The target is YigI, a medium/long-chain acyl-CoA thioesterase from Gammaproteobacteria: MSDLHPALAAFSAQRSSAFTALVGIEFTAIERGQCTLRLAIEDKHFNSTGRAHGGVVFTLLDSAMGAAAFSVLEPHEVTATIECKINYTRAVTGGELECTGKVMHAGTRTIVVDGEVWQDGALVAKCLGTFARI

The starting design is a 76-residue minibinder: SKVTPREIQEIADALRRLARVNAGDRNFARAARDLARAVARGELPDADLSFVLRFLGQMDDPEVRRTARRIIRRLQ

The site centres on a target helix carrying A7, L8 and F11. Binder residues L15, F28, A31, A32 and L35 gather around F11, while the binder's third helix reaches the target's H5, R32 and the stretch from F70 to P75. All structures and changes in binding here come from computation, not measurement. Each variant makes one or more swaps in the binder and is compared with the incumbent, the best design so far.

L35I is expected to reduce affinity sharply. L35, in helix 2, rests against the target's A7, L8 and F11, and with isoleucine no reliable complex emerges. Isoleucine is equally hydrophobic but branches nearer the backbone, so shape probably matters here.

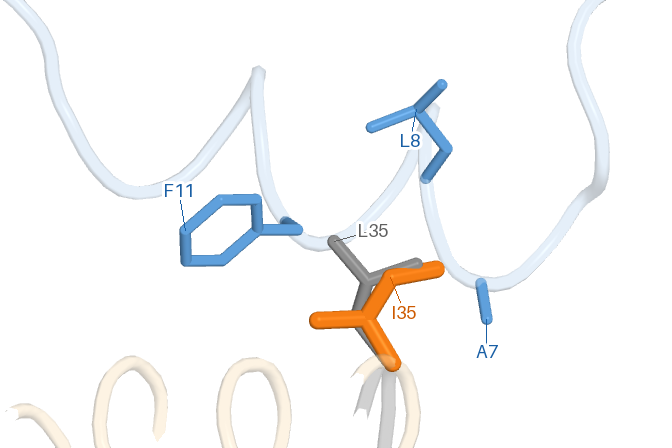
L35I beside target A7, L8 and F11, with the old side chain gray, the new one orange and the target's residues blue. Throughout, dashed lines are the polar contacts of just the one model drawn; the description keeps to bonds found in a majority of the models.

For A32W/L44S, a large loss of affinity is predicted. Binder A32 touches the target's F11, and loop residue L44 lies against its H5. The variant finds no dependable binding position. Tryptophan may crowd F11, or serine may give up useful packing.

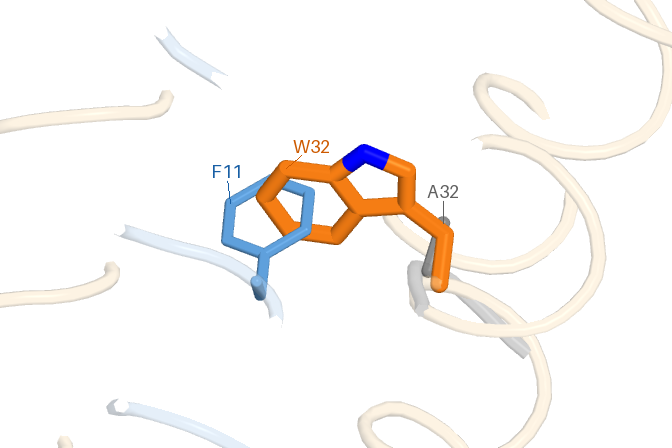
A32W near target F11, with the variant laid onto the earlier pose.

F55E/R73E is expected to enhance affinity and becomes the incumbent. F55, in helix 3, lies against the target's F11, S12, R15 and F70; glutamate trades that spread for a hydrogen bond to S12. Position 73 makes no lasting contact either way. A polar group may suit this partly polar patch, but neither swap is tested alone.

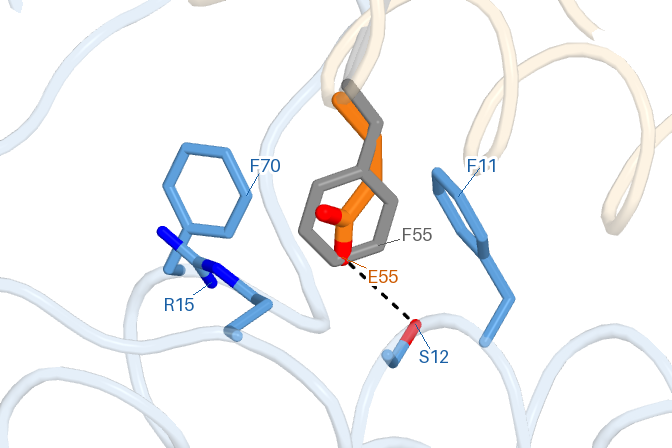
F55E with target F11, S12, R15 and F70.

L18F/L44S is predicted to bind much more weakly. Binder L18, in helix 1, only grazes the target's F11, and L44 again loses the side chain that meets target H5. The complex can no longer be placed with confidence. L44S is a recurring suspect, though both of its partner swaps add bulk near F11.

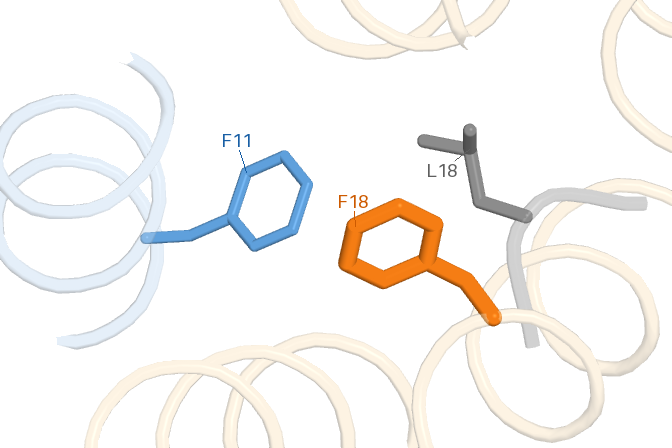
L18F near target F11.

With F28H/F51N, expected affinity falls. Histidine at binder position 28 still meets the target's F11 and adds Q14, and binder E55 picks up F11. However, F51 sits against target L4, L8 and S71, which asparagine merely brushes. Lost hydrophobic packing is a plausible cause.

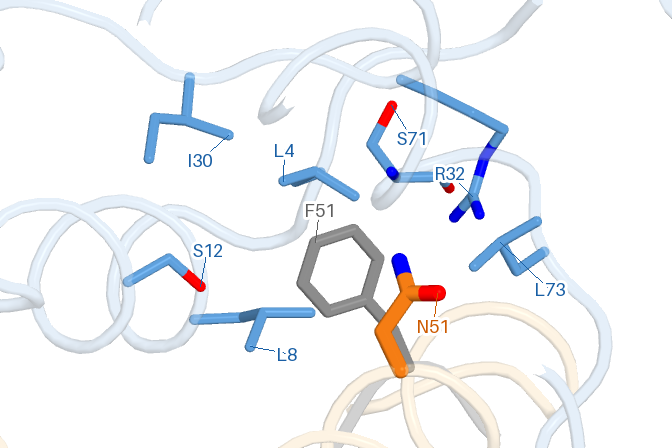
F51N among target residues including L4, L8, R32 and S71.

Q76R is expected to enhance affinity and is carried forward. At the binder's C-terminus, glutamine hydrogen-bonds to the target's H76 and lies against it, whereas arginine keeps only the packing. The contacts do not explain the gain.

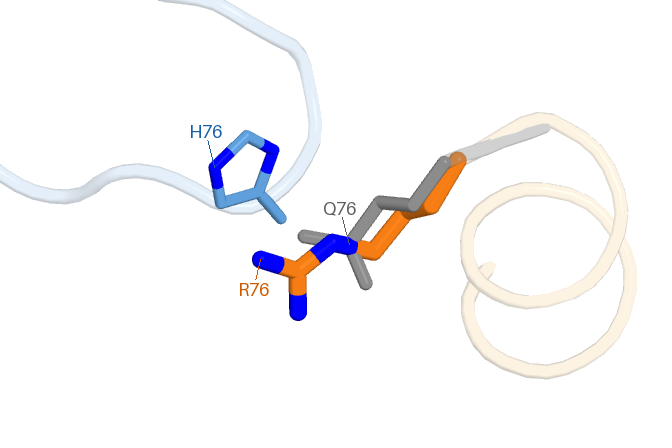
Q76R beside target H76.

A steep drop in predicted affinity follows L15R. Binder L15, in helix 1, helps enclose the target's F11, and arginine leaves no credible docked arrangement. Burying a charge in this nonpolar cluster is probably costly.

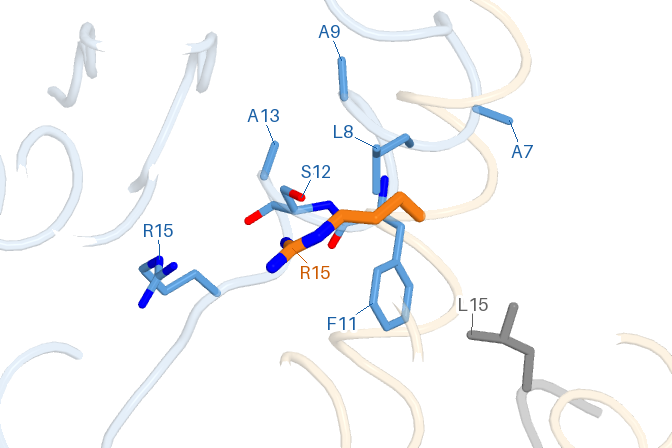
L15R laid onto the earlier pose, near target residues including L8, F11 and R15.

N27Y/A47M is expected to reduce affinity greatly. Binder position 27 skims the target's Q14 before and after. Methionine at 47, in helix 3, keeps the backbone hydrogen bond to target R32 and adds packing there, while binder E55 gains contact with target R15. The added contacts leave the loss unexplained.

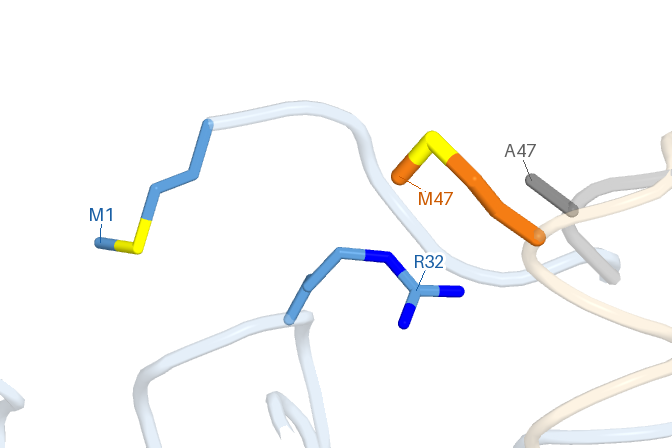
A47M with target M1 and R32.

D34E leaves predicted affinity about the same, so the incumbent stays. Either acid at this helix 2 position hardly reaches the target's A7, and the charge is unchanged.

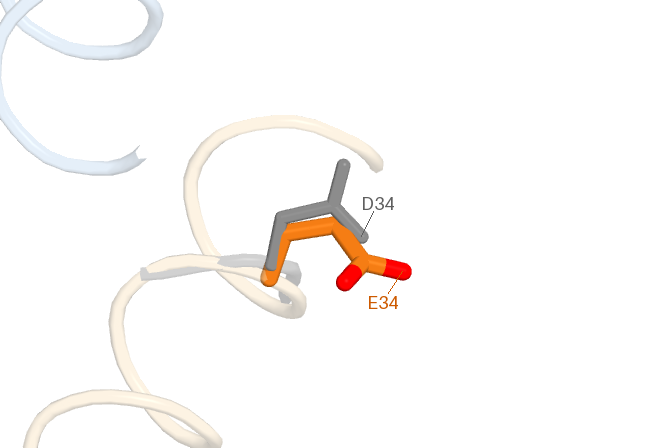
D34E, with no target residue close enough to be drawn.

From D48L, a large reduction in affinity is expected. D48, in helix 3, lies against the target's L4 and L8, hydrogen-bonds to the H5 backbone and forms a salt bridge with R32. Leucine's side chain can make neither polar interaction, which may be why no trustworthy complex results.

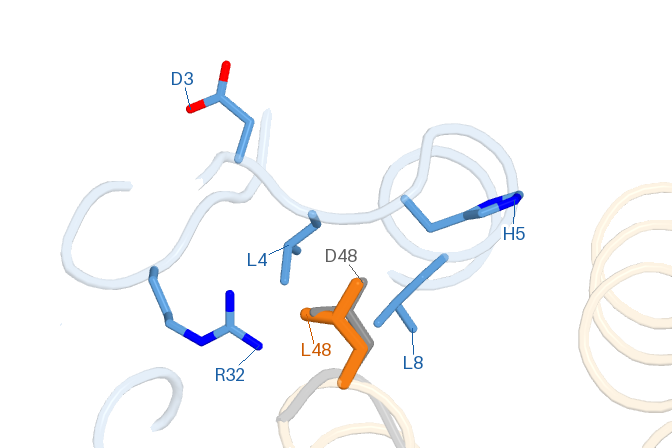
D48L laid onto the earlier pose, with target residues including L4, H5, L8 and R32.

R54P is predicted to weaken binding severely. Binder R54 hydrogen-bonds to the backbone of target F70, S71 and L73. Proline loses these bonds, though it still touches target F70 and P75, and binder S50 gains contact with P75. Lacking an amide hydrogen, proline may also disturb helix 3.

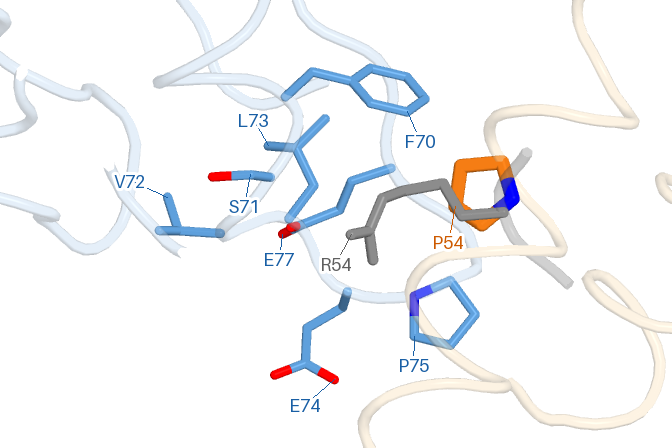
R54P beside target F70 through P75, and E77.

Affinity is expected to fall a long way with L15F/L44A. Phenylalanine at binder position 15 still meets the target's F11, but alanine at 44 lets go of target H5, and binder R54 loses its bond to the target's S71 backbone. Shortening L44 again accompanies a loss, though the larger ring at 15 could contribute.

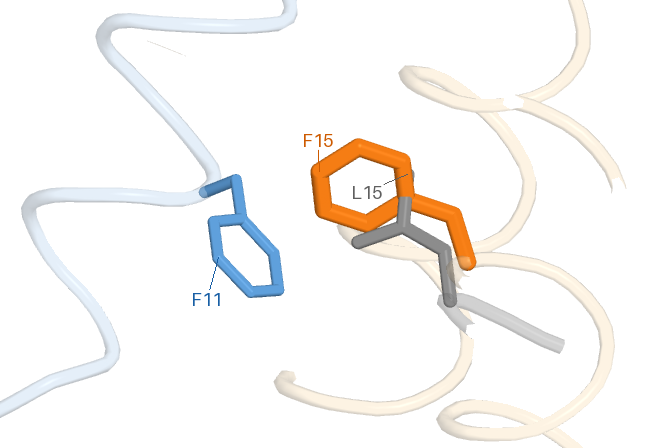
L15F against target F11.

A47K is expected to reduce affinity markedly. Lysine lies against the target's R32 but loses alanine's backbone hydrogen bond to it. Like charges may repel here, although neutral methionine also appears in a losing variant, so size could matter too.

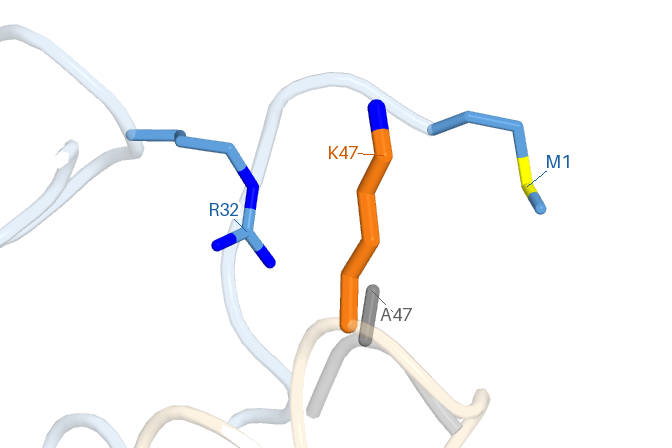
A47K with target M1 and R32.

D34E/R54V is expected to enhance affinity greatly and becomes the incumbent. E34 still hardly reaches the target's A7. Valine gives up arginine's hydrogen bonds and nestles against target F27, I30 and F70, and the binder shifts. Binder A31, A47 and S50 gain contact with target Q14, T28 and A29, respectively. In exchange, binder D48 loses target R32, F51 loses target S71, and E55 loses its bond to target S12.

Since D34E alone makes no difference, R54V is the likely cause. Valine seems to fit a hydrophobic patch that proline does not exploit, and its gain suggests that proline's loss involves more than missing hydrogen bonds.

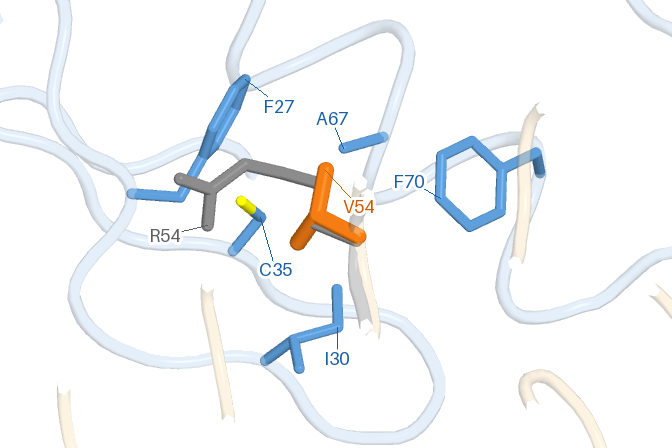
R54V near target F27, I30 and F70, with the old binder laid onto the new pose.

E73W/L75R brings no appreciable change in expected affinity and is not kept. In the shifted pose, binder E73 has a salt bridge with the target's R32, which tryptophan reduces to packing. Arginine at 75 turns a glancing contact into a hydrogen bond to the target's I30 backbone and packing against E31. These changes may offset each other.

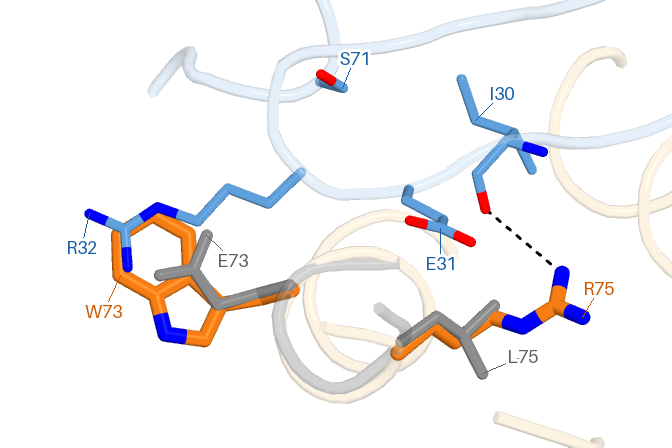
E73W/L75R with target I30, E31, R32 and S71.

For M59F/R76Q, predicted affinity is much lower. Binder loop position 59 meets the target's F11 and R15 with either side chain, while position 76 loses its faint contact with target E31. Elsewhere, binder R65 and R69 lose hydrogen bonds to the target's P75 and E74 backbone, and R69 leaves target F70. The rigid ring may nudge the binder out of place, but the swaps are not separated.

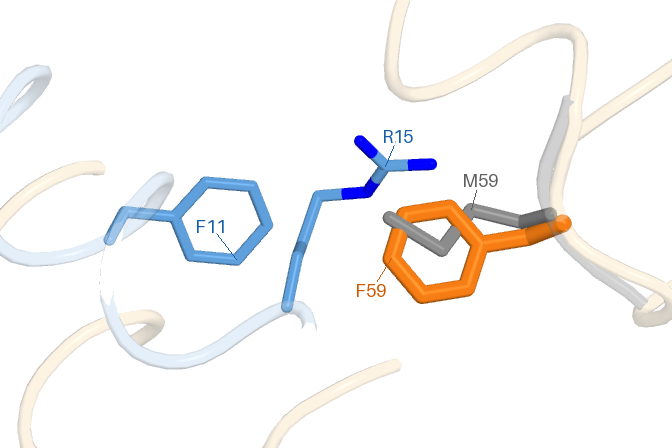
M59F beside target F11 and R15, with the old binder laid onto the new pose.

F51M/R76Q is expected to reduce affinity. Methionine keeps F51's contacts with target L4, L8, E26 and F27, position 76 still brushes target E31, and binder E55 regains its bond to target S12. The contacts offer little explanation; a flexible chain may fill the space less well than a ring, or arginine may be missed at 76.

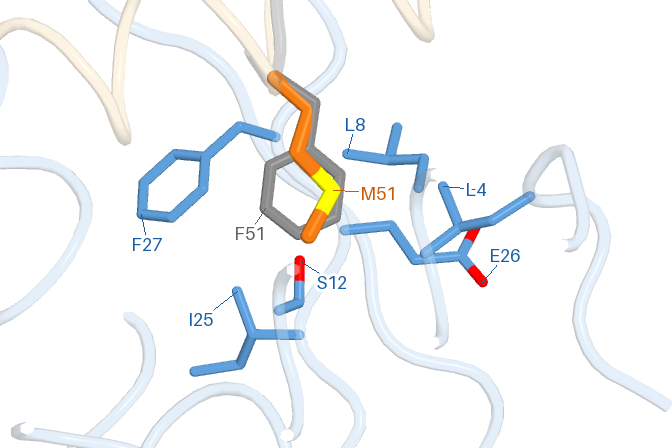
F51M among target residues including L4, L8, E26 and F27.

With L18A/R76W, expected affinity drops heavily. Alanine at binder position 18 no longer reaches the target's F11, while tryptophan settles against target E31 and R32. Binder R69 gains target P75, but binder A31, A47 and S50 lose target Q14, T28 and A29. Either swap might be unseating the binder.

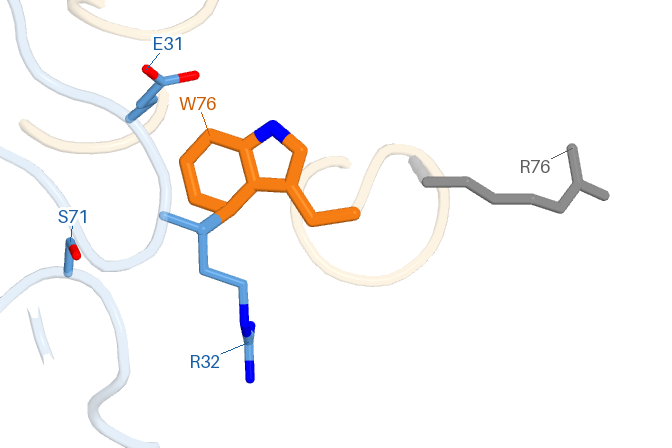
R76W near target E31, R32 and S71, with the old binder laid onto the new pose.

The best design carries D34E/R54V/F55E/R73E/Q76R and is expected to bind far more strongly than the start: SKVTPREIQEIADALRRLARVNAGDRNFARAARELARAVARGELPDADLSFVLVELGQMDDPEVRRTARRIIERLR

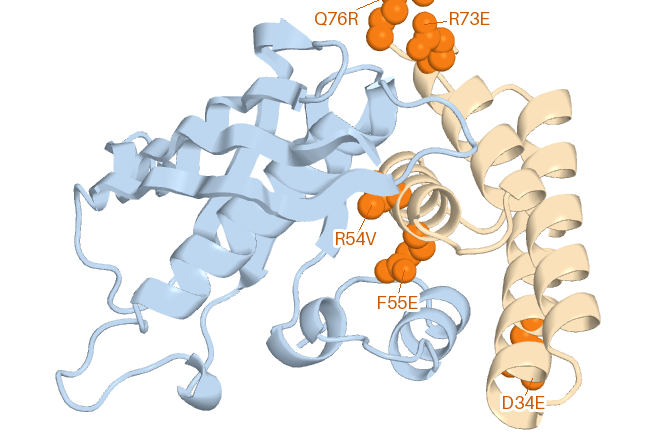
The final complex, with the target pale blue, the binder pale orange and side chains that differ from the start as orange spheres.

The predictions favor a closely fitted nonpolar cluster around the target's F11, with binder L15, F28, A31, A32 and L35. On helix 3, they favor valine at 54 against target F27, I30 and F70, and aspartate at 48 for the target's H5 backbone. Phenylalanine at 51, over target L4 and L8, and leucine at 44, against target H5, also look worth keeping, though both are tested only in paired swaps.

Around this core, the favored design uses charged side chains. Binder E55 and E73 end in salt bridges with target R15 and R32, binder R65 and R69 bond to the backbone of the target's loop from E74 to E77, and arginine is preferred at 76 despite little contact.

The predictions argue against arginine at binder position 15, isoleucine at 35, leucine at 48, proline at 54 and lysine at 47. Extra bulk around the target's F11 is also suspect, though it never appears as a lone aromatic swap.